# Reading an Interface Round by Round: A Nanobody Against a DUF2190 Family Protein

Target, a DUF2190 family protein from the gut bacterium *Bilophila wadsworthia* (possibly a single domain of it): MAQNFKQCGDILQYTNTGSADVASEELIVFGALAGVALADIPAGGTGSVQISGVFALPKKADDAPTQGQALYWNATDKVVTVSDSVTVSEVKTEFPRIGKAAYAAAGSDTVVEVLLN

Starting binder, a nanobody: QVKLEESGGGLVQAGGSLRLSCAASGSISRIIYVGWFRQAPGKEREFVADIYWRSGSTYYADSVKGRFTIYRDNYKNTVYLQMNSLKPEDTAVYYCNALPYAGFKQYWGQGTQVTVSS

A model of the two together, with the target as the first chain:
Amino acid sequence: MAQNFKQCGDILQYTNTGSADVASEELIVFGALAGVALADIPAGGTGSVQISGVFALPKKADDAPTQGQALYWNATDKVVTVSDSVTVSEVKTEFPRIGKAAYAAAGSDTVVEVLLN
Amino acid sequence: QVKLEESGGGLVQAGGSLRLSCAASGSISRIIYVGWFRQAPGKEREFVADIYWRSGSTYYADSVKGRFTIYRDNYKNTVYLQMNSLKPEDTAVYYCNALPYAGFKQYWGQGTQVTVSS
């Protein structure tokens, strides 16, 4: 094992600097990372987030990703989408990429299995 | 537990209108969306329309854009689908679907039949 090895990097400690609590199983985007909270993380608190693996997350209805397709996070509506942005009244909002579809999902499915990062 | 009950289906002539209702009961604390899917005999269940709770945004399948309108009544925990200019192709069982944030477990109603005669 290399002498500069520190950890496997599947789970990171995350400090919730926001004013709202983070619920267990909630997706968090921080910098270029997406992670799923492994327990509730109160505002101002620190907790574990998993940044690797496959998670079932809510999917924008009617999106039908194919296996391996890039997936993005709409933080306002709290859904995974195949679209990297939305434009409303000429204002473009970009969505961060959070991973890829581990398996295809049908438009009628309400979740997609996301391979994080 | 969350229960969804659809109503308002029936038989209507082509060009007519119906309004479907989806009443939610039970413990729904946080909703991502409520929407409608439909399934005709021998076909896959397909998306019709939904409304997102946080933003109020609505989305429609291309086949119903301009004819159907989804909206909600926050005081009654009810979502409506106004269906105008109905076509025989709209004949299906219509299912209400809700996705709450906690646990991401979807809930489905039992369905309401809409039959559009030519």

Residues were numbered sequentially along each chain. Every structure and effect described here was computed by a structure prediction model, and none has been confirmed by experiment.

## The site

The target surface was a mixed one. Leu57, Pro58, Trp73 and Val79 offered nonpolar patches. Around them sat charged residues of both signs: Glu25, Glu26, Asp62 and Asp77 were negative, while Lys59, Lys60 and Lys78 were positive. Thr76, Ser108 and Thr110 added small polar groups, and some of the target's backbone was open to hydrogen bonding.

The starting binder met this surface with all three CDR loops and part of its framework. In CDR1, Ile32 packed against Pro58, while Arg30 lay close to Lys78, a pairing of like charges. In CDR2, Tyr52 packed on Asp77 and Val79 and hydrogen-bonded to the backbone of Ala61, Ser55 hydrogen-bonded to Asp77, and Tyr59 packed on Lys60. In CDR3, Leu99 and Phe104 covered Pro58, Tyr101 lay on Glu26 and Lys78, and Gln106 hydrogen-bonded to Thr110. From the framework, Phe37 packed on Ser108 and Phe47 on Ala61 and Asp62.

In each round, one or two mutations were made to the working design, which at first was the starting binder. A variant replaced the working design only if it was predicted to bind better. Before reading each outcome, try to guess it from the chemistry.

## Round 1: Leu99Gln

Leu99, in CDR3, packed on the target's Pro58 and Thr110. The mutation exchanged its nonpolar side chain for a polar one of similar length.

The predicted outcome of Leu99Gln was a large destabilization of the complex with the target, so leucine stayed. The model could not place Gln99 with confidence, which leaves no new contacts to read. A likely reason is that a polar side chain was a poor replacement for leucine's nonpolar contact in the interface as it then stood.

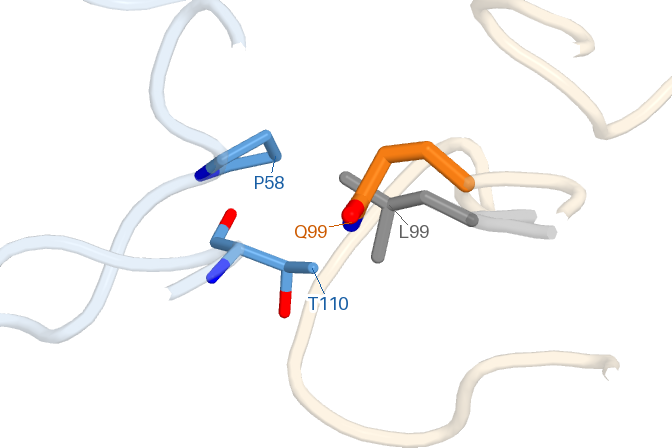
Leu99Gln beside the target's Pro58 and Thr110, with the old side chain in gray, the new one in orange and target residues in blue. Only one of the repeated predictions is pictured each time, with dashes for its possible hydrogen bonds; the description keeps to bonds found in a majority of the models.

## Round 2: Ser55His + Gly103Pro

Ser55, in CDR2, hydrogen-bonded to the target's Asp77 through both its backbone and its side chain. Gly103, in CDR3, only grazed Glu25. The mutations put a bulkier ring at 55 and a rigid residue at 103.

Bearing Ser55His + Gly103Pro, the binder was predicted to bind the target much less strongly, and neither change was kept. No reliable placement came out for either new residue. Histidine's bulk may have disturbed the close contact with Asp77, but the proline could equally be to blame.

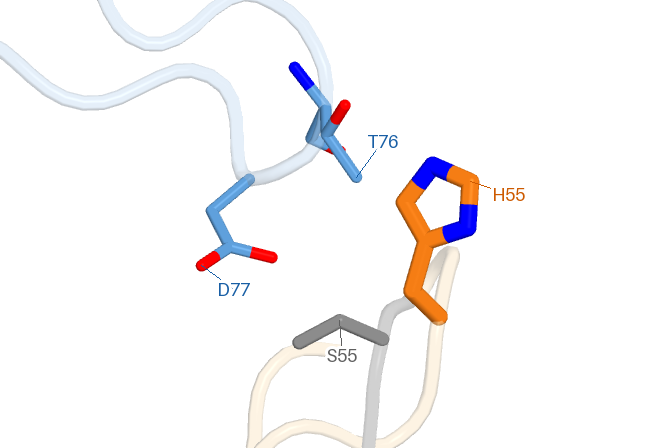
Ser55His beside the target's Thr76 and Asp77.

## Round 3: Tyr33Arg

Tyr33, in CDR1, made only slight contact with the target's Lys59, Ala61 and Thr110. Arginine brought a longer side chain with a positive charge, into a neighborhood that already held lysines.

For the Tyr33Arg variant, binding to the target was predicted to improve, and Arg33 joined the working design. Its side chain hydrogen-bonded to the backbone of Lys59, which probably outweighed any cost of the nearby positive charge. The binder also shifted on the target. Arg45 gained a backbone hydrogen bond to Ser108 and Ile32 moved from Pro58 to Lys78, while Tyr52 lost its hydrogen bond to Ala61.

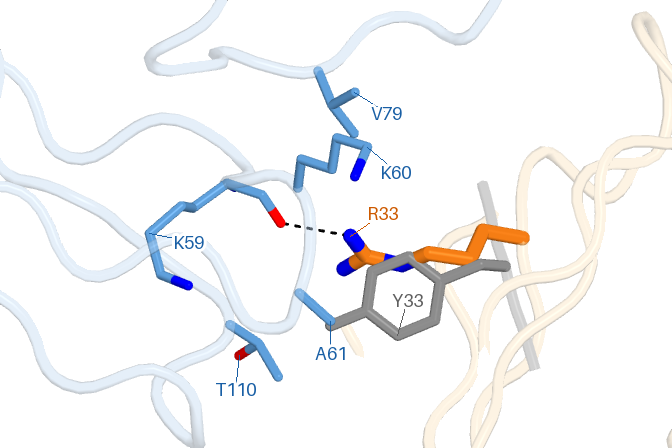
Tyr33Arg among the target's Lys59, Lys60, Ala61, Val79 and Thr110.

## Round 4: Arg33Lys + Tyr101Phe

Arg33 now hydrogen-bonded to the backbone of the target's Lys59, and Tyr101, in CDR3, packed on Lys78. Lysine kept the positive charge at 33, and phenylalanine kept the ring at 101 but dropped the hydroxyl.

The predicted outcome of Arg33Lys + Tyr101Phe was a strongly destabilized complex, so both residues reverted. Lys33 kept the hydrogen bond to Lys59, and Phe101 moved onto Ala23 and Glu26. Elsewhere, Arg45 lost its hydrogen bonds to Ser108, and Arg54 left Thr76 for the like charge of Lys78. Those losses may have contributed, but the pair does not show which mutation caused them.

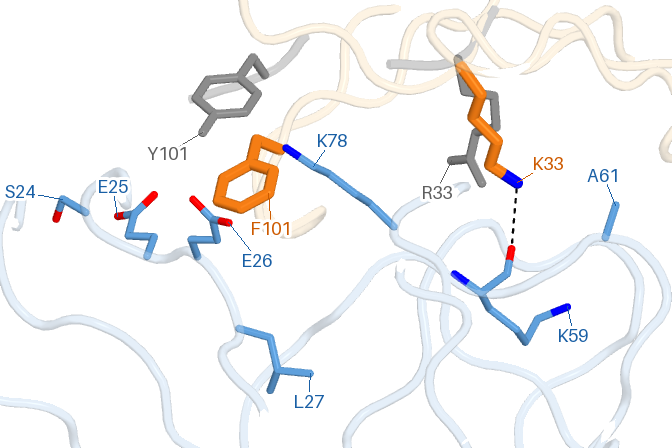
Arg33Lys and Tyr101Phe, with the old binder laid onto the new pose, near the target's Ser24, Glu25, Glu26, Leu27, Lys59, Ala61 and Lys78.

## Round 5: Tyr59Ile

Tyr59, in CDR2, packed on the target's Lys60. Isoleucine is nonpolar and has neither a ring nor a hydroxyl.

Bearing Tyr59Ile, the binder was predicted to bind the target far less strongly, and Tyr59 was retained. The position of Ile59 was too uncertain to interpret. Tyrosine's combination of a broad surface and a polar group probably suited this charged edge better than a purely nonpolar side chain.

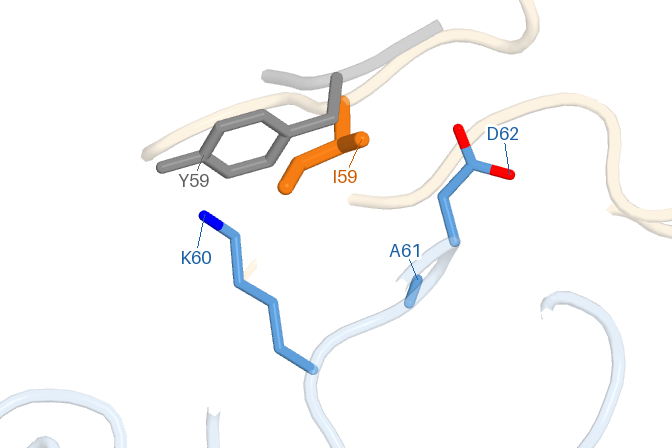
Tyr59Ile beside the target's Lys60, Ala61 and Asp62.

## Round 6: Phe104Leu + Gln106Arg

Both positions lie in CDR3. Phe104 packed on the target's Glu25, Glu26, Pro58 and Trp73. Gln106 packed on Thr110 and hydrogen-bonded to both its side chain and its backbone.

For the Phe104Leu + Gln106Arg variant, binding was predicted to deteriorate severely, so neither mutation was adopted. The model gave no dependable view of the new side chains. The pair removed an aromatic ring and added a positive charge, and either change could have done the harm.

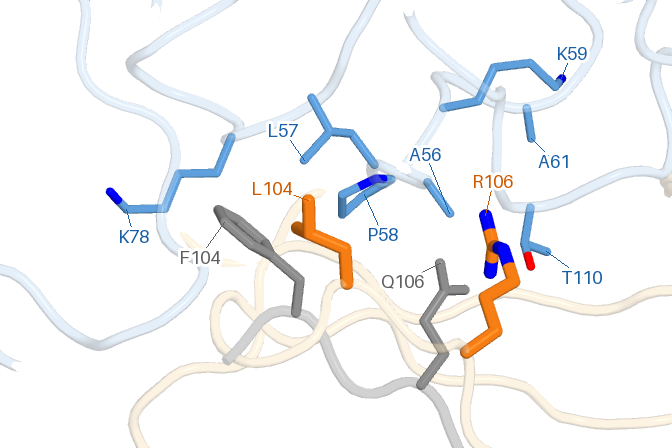
Phe104Leu and Gln106Arg, with the variant laid onto the earlier design's pose, near the target's Ala56, Leu57, Pro58, Lys59, Ala61, Lys78 and Thr110.

## Round 7: Tyr52Asn + Tyr59Gln

Here two CDR2 tyrosines changed at once. Tyr52 packed on the target's Asp77 and Val79, and Tyr59 on Lys60. Both replacements were polar but had no ring.

The predicted outcome of Tyr52Asn + Tyr59Gln was a large loss of stability in the complex, and both tyrosines stayed. Neither new residue could be placed confidently. Losing two aromatic surfaces together probably hurt, though the round cannot divide the blame between them.

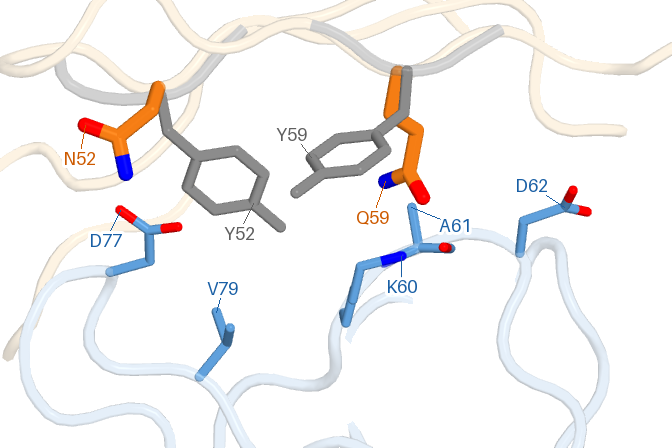
Tyr52Asn and Tyr59Gln, with the variant laid onto the earlier design's pose, near the target's Lys60, Ala61, Asp62, Asp77 and Val79.

## Round 8: Asn97Leu

Asn97, at the start of CDR3, had only a glancing contact with the target's Thr110. Leucine offered a larger nonpolar surface there.

Bearing Asn97Leu, the binder was predicted to bind the target much more weakly, so asparagine remained. Leu97 did pack on Thr110, and Tyr101 gained contact with Glu26. Against that, Arg45 lost its side chain's hydrogen bond to the backbone of Ser108, Phe104 left Pro58, and Arg54 traded Thr76 for Lys78. The added local contact probably did not make up for these losses.

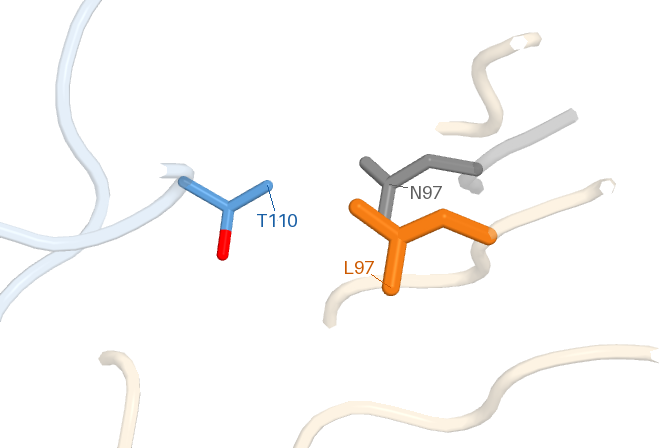
Asn97Leu beside the target's Thr110.

## Round 9: Asp50Gly + Ser55Leu

Asp50 lightly touched the target's Ala61, while Ser55 hydrogen-bonded to Asp77. The mutations removed the side chain at 50 and put a nonpolar one at 55.

For the Asp50Gly + Ser55Leu variant, binding was predicted to worsen greatly, and the working design was unchanged. Both new residues lacked a trustworthy placement. Leucine's side chain cannot hydrogen-bond to Asp77 as serine's did, which may explain part of the loss, but the contribution of Asp50Gly is unknown.

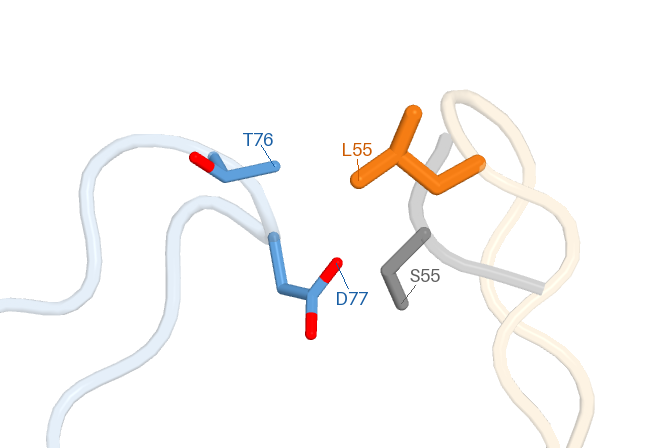
Ser55Leu beside the target's Thr76 and Asp77.

## Round 10: Tyr52Asp

Tyr52 still packed on the target's Asp77 and Val79. Aspartate replaced its large ring with a short, negatively charged side chain.

The predicted outcome of Tyr52Asp was a heavily destabilized complex, so tyrosine was kept. No confident contacts were available for Asp52. Placing a negative charge where the ring had met Asp77 was probably unfavorable.

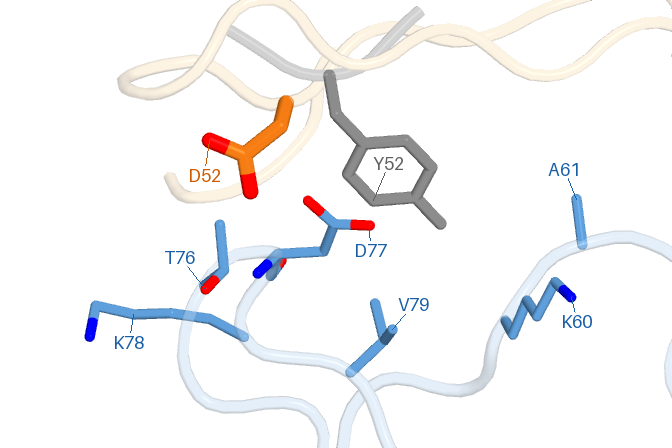
Tyr52Asp among the target's Lys60, Ala61, Thr76, Asp77, Lys78 and Val79.

## Round 11: Tyr52Phe

This was a gentler test of the same position. Phenylalanine kept the ring that packed on the target's Asp77 and Val79 and removed only the hydroxyl.

Bearing Tyr52Phe, the binder was predicted to bind the target far less strongly, and Tyr52 survived once more. Phe52 packed on the same two residues, so its own contacts do not explain the result. Elsewhere, Ile32 gained Pro58, Leu99 gained Thr110 and Ala102 gained Glu25, but Arg45 lost its backbone hydrogen bond to Ser108, Arg54 lost Thr76 and Phe104 lost Pro58. The hydroxyl seems to have mattered in a way the contacts do not show.

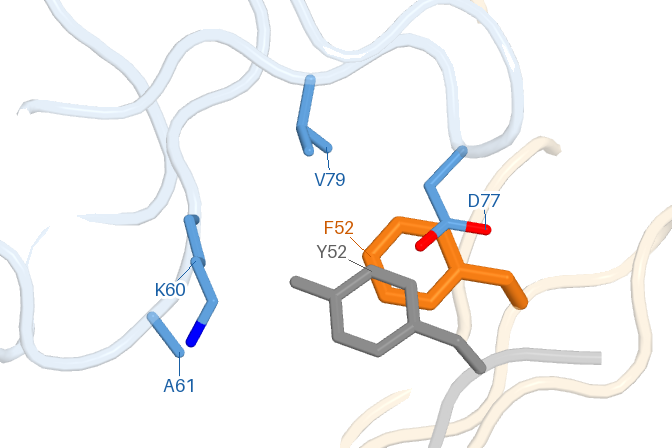
Tyr52Phe among the target's Lys60, Ala61, Asp77 and Val79.

## Round 12: Tyr52Phe + Tyr59Phe

Now both CDR2 tyrosines lost their hydroxyls while keeping their rings. In the working design, they packed on the target's Asp77 and Val79 (Tyr52) and on Lys60 (Tyr59).

For the Tyr52Phe + Tyr59Phe variant, binding was predicted to decline sharply, and neither mutation was carried forward. The binder shifted. Phe52 kept its packing, but Phe59 made only faint contact with Lys60, and Arg45 lost its side chain's hydrogen bond to the backbone of Ser108. Phenylalanine, lacking a polar group, was perhaps less suited to this charged edge, though the pair cannot isolate position 59.

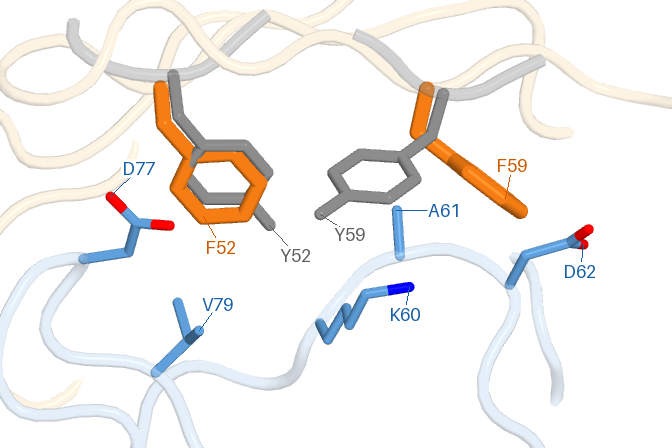
Tyr52Phe and Tyr59Phe among the target's Lys60, Ala61, Asp62, Asp77 and Val79.

## Round 13: Arg33Met

Arg33 hydrogen-bonded to the backbone of the target's Lys59. Methionine is also long and flexible, but it is uncharged and nonpolar.

The predicted outcome of Arg33Met was a less stable complex with the target, so arginine stayed. Met33 made no lasting contact with the target. Ile32 regained Pro58 and Tyr101 reached Glu26, but Phe104 lost Trp73 and Arg45 lost a hydrogen bond to Ser108. The likeliest reason is that methionine could not replace arginine's hydrogen bond.

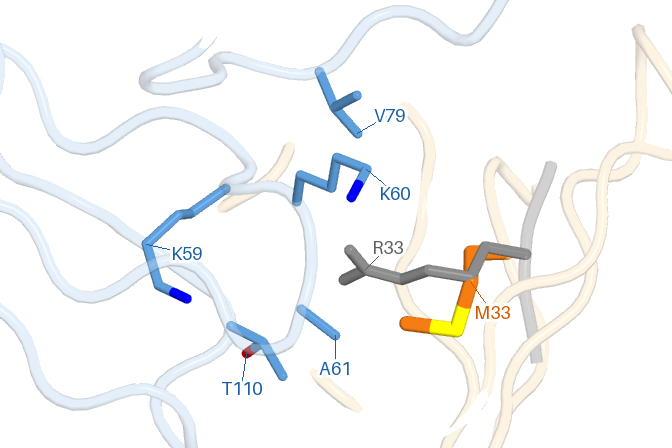
Arg33Met among the target's Lys59, Lys60, Ala61, Val79 and Thr110.

## Round 14: Ala102Pro + Gln106Asp

Ala102, in CDR3, had no steady contact with the target. Gln106 packed on Thr110 and hydrogen-bonded to its side chain and backbone. Proline enlarged the nonpolar surface at 102, and aspartate put a shorter, negatively charged side chain at 106.

Bearing Ala102Pro + Gln106Asp, the binder was predicted to bind the target more strongly, and both mutations entered the working design. Pro102 packed on Glu25 and Glu26. Asp106 kept its packing and one hydrogen bond to Thr110 but lost the one to the backbone. Ile32 regained Pro58, and Phe104 moved from Pro58 and Trp73 to Ala56. The new contact at 102 probably helped, but the two mutations were never separated.

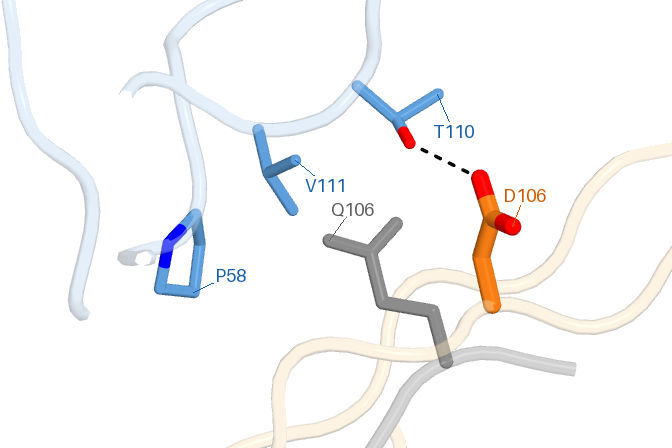
Gln106Asp beside the target's Pro58, Thr110 and Val111.

## Round 15: Gly103Tyr

Gly103 lightly touched the target's Glu25 and Pro58. Tyrosine added a large aromatic side chain at this spot in CDR3.

For the Gly103Tyr variant, binding to the target was predicted to persist nearly unchanged, so glycine was kept. Despite its size, Tyr103 made only a light contact with Glu25, and Phe104 lost Ala56. The new ring probably found little target surface to cover.

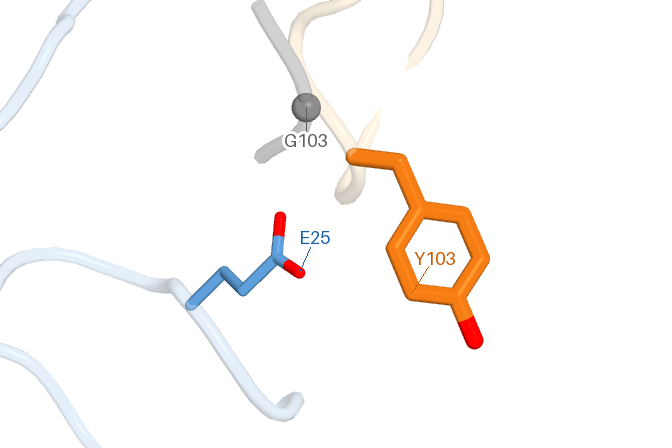
Gly103Tyr beside the target's Glu25.

## Round 16: Leu99Ile

Leu99 packed on the target's Pro58. Isoleucine is equally nonpolar, with its branch placed differently.

The predicted outcome of Leu99Ile was a complex about as stable as before, and leucine remained. Ile99 packed on Pro58 and also on Thr110. The similar size and polarity of the two side chains probably account for the small effect.

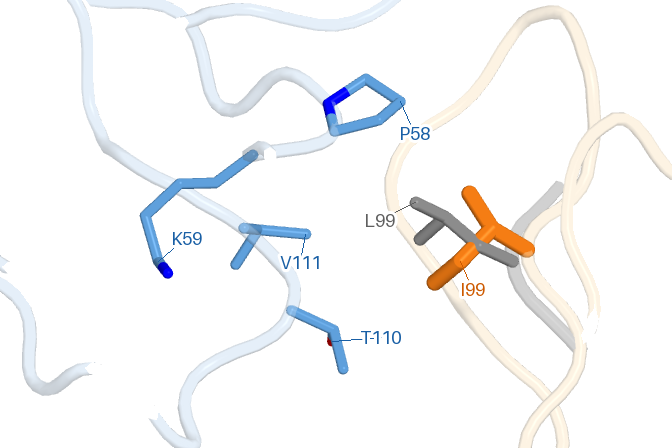
Leu99Ile among the target's Pro58, Lys59, Thr110 and Val111.

## Round 17: Leu99Pro

The same leucine, still packed on Pro58, was next exchanged for proline, a smaller and more rigid residue.

Bearing Leu99Pro, the binder was predicted to bind the target with roughly unchanged strength, so the mutation was not carried forward. Pro99 gave up the packing on Pro58 and only brushed Thr110. By this stage, the leucine's contact was perhaps not essential to the interface.

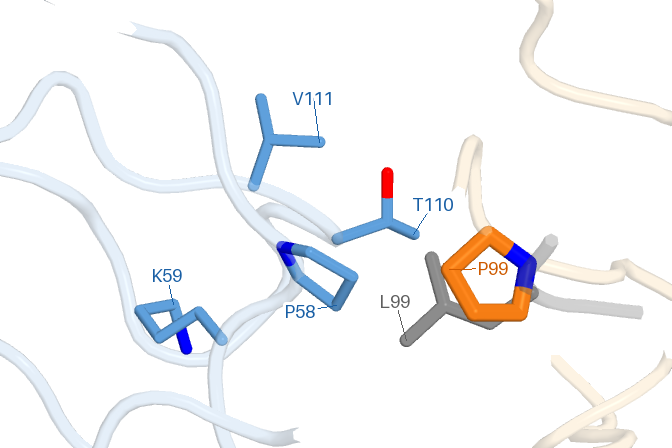
Leu99Pro among the target's Pro58, Lys59, Thr110 and Val111.

## Round 18: Ile32His + Leu99Gln

Ile32 packed on the target's Pro58 and Lys78, and Leu99 on Pro58. Both nonpolar side chains became polar. Leu99Gln had been tried in the first round, but in a binder without Arg33, Pro102 or Asp106.

For the Ile32His + Leu99Gln variant, binding to the target was predicted to improve, and both mutations were adopted. His32 kept its packing and hydrogen-bonded to the backbone of Asp77 and Lys78. Gln99 stayed on Pro58 and hydrogen-bonded to the backbone of Thr110. Ser57 and Tyr59 also gained hydrogen bonds to Asp77. Adding polar contacts without giving up the packing probably helped, with the credit shared between the two.

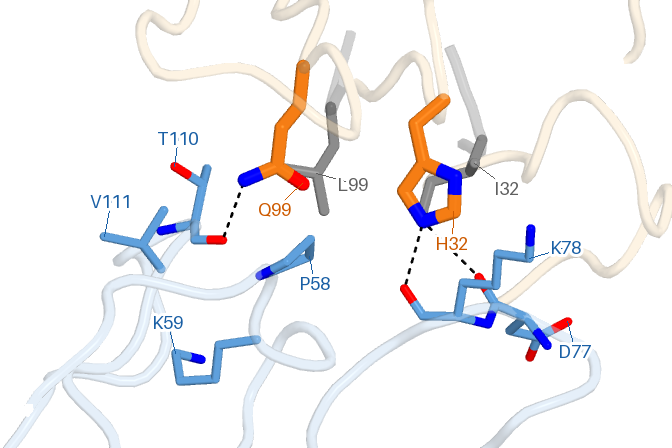
Ile32His and Leu99Gln among the target's Pro58, Lys59, Asp77, Lys78, Thr110 and Val111.

## Round 19: His32Ile + Phe104Leu

This round reversed one recent mutation and changed a second residue. His32 held the packing and hydrogen bonds just described, while Phe104 had no steady contact with the target.

The predicted outcome of His32Ile + Phe104Leu was a complex of about the same stability, so His32 and Phe104 stayed. Ile32 kept its packing but not the hydrogen bonds, and those from Ser57 and Tyr59 to Asp77 also disappeared. In return, Leu104 packed on Ala56, Arg54 on Thr76, and Gln99 hydrogen-bonded to Thr110. These gains and losses may roughly have balanced.

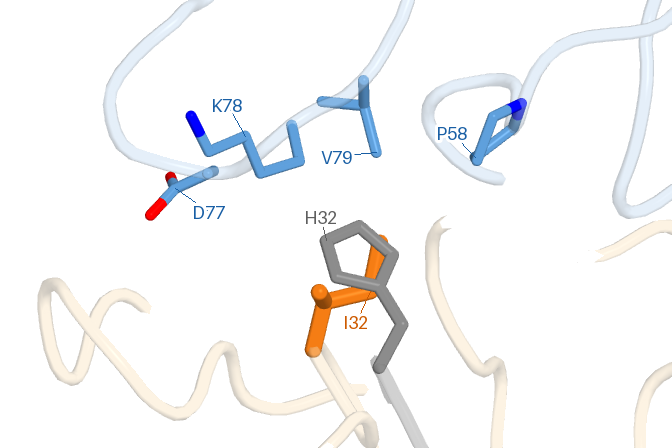
His32Ile beside the target's Pro58, Asp77, Lys78 and Val79.

## The final design

The best design was the one reached with Ile32His + Leu99Gln. It carried five mutations relative to the start: Ile32His, Tyr33Arg, Leu99Gln, Ala102Pro and Gln106Asp. It was predicted to bind far more strongly than the starting binder.

Final binder: QVKLEESGGGLVQAGGSLRLSCAASGSISRIHRVGWFRQAPGKEREFVADIYWRSGSTYYADSVKGRFTIYRDNYKNTVYLQMNSLKPEDTAVYYCNAQPYPGFKDYWGQGTQVTVSS

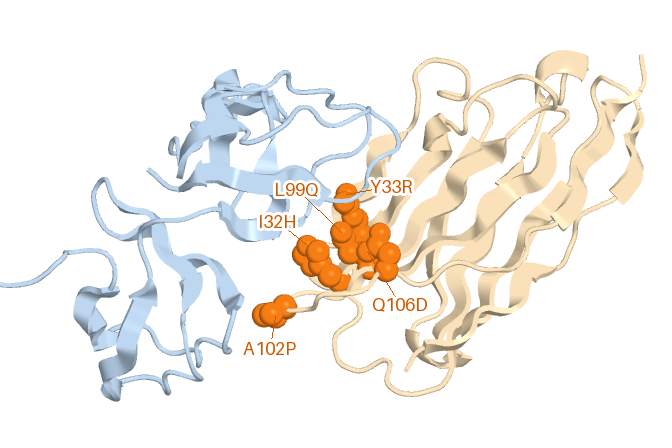
The whole final complex, with the target in pale blue, the binder in pale orange and the side chains that differ from the start as orange spheres.

## What this target wants from a binder

The predictions favor a binder that combines aromatic packing with hydrogen bonds to the target's exposed backbone. In CDR2, tyrosine at 52 was the clearest requirement: phenylalanine and aspartate each failed badly on their own. Tyrosine also looked best at 59, where isoleucine alone was costly. Serine at 55 suited Asp77, although both of its replacements were tested alongside other mutations.

In CDR1, position 33 favored arginine, which could reach the backbone of Lys59. Methionine was worse, and lysine was tried only together with Tyr101Phe. Histidine at 32 added hydrogen bonds to the backbone of Asp77 and Lys78, but its own value is uncertain, since isoleucine did about as well when paired with Phe104Leu.

In CDR3, proline at 102 and aspartate at 106 were favored as a pair, meeting Glu25, Glu26 and Thr110. Position 99 depended on its surroundings. Glutamine was harmful in the starting binder yet part of a favorable pair later, while isoleucine and proline made little difference. Mutations rejected early may therefore deserve a second look once the interface has changed.

The predictions advise against trimming the CDR2 tyrosines, even by a hydroxyl, against a negative charge at 52 near Asp77, and against leucine at 97, whose extra packing came with losses elsewhere. More contact at one position did not guarantee a better predicted interface.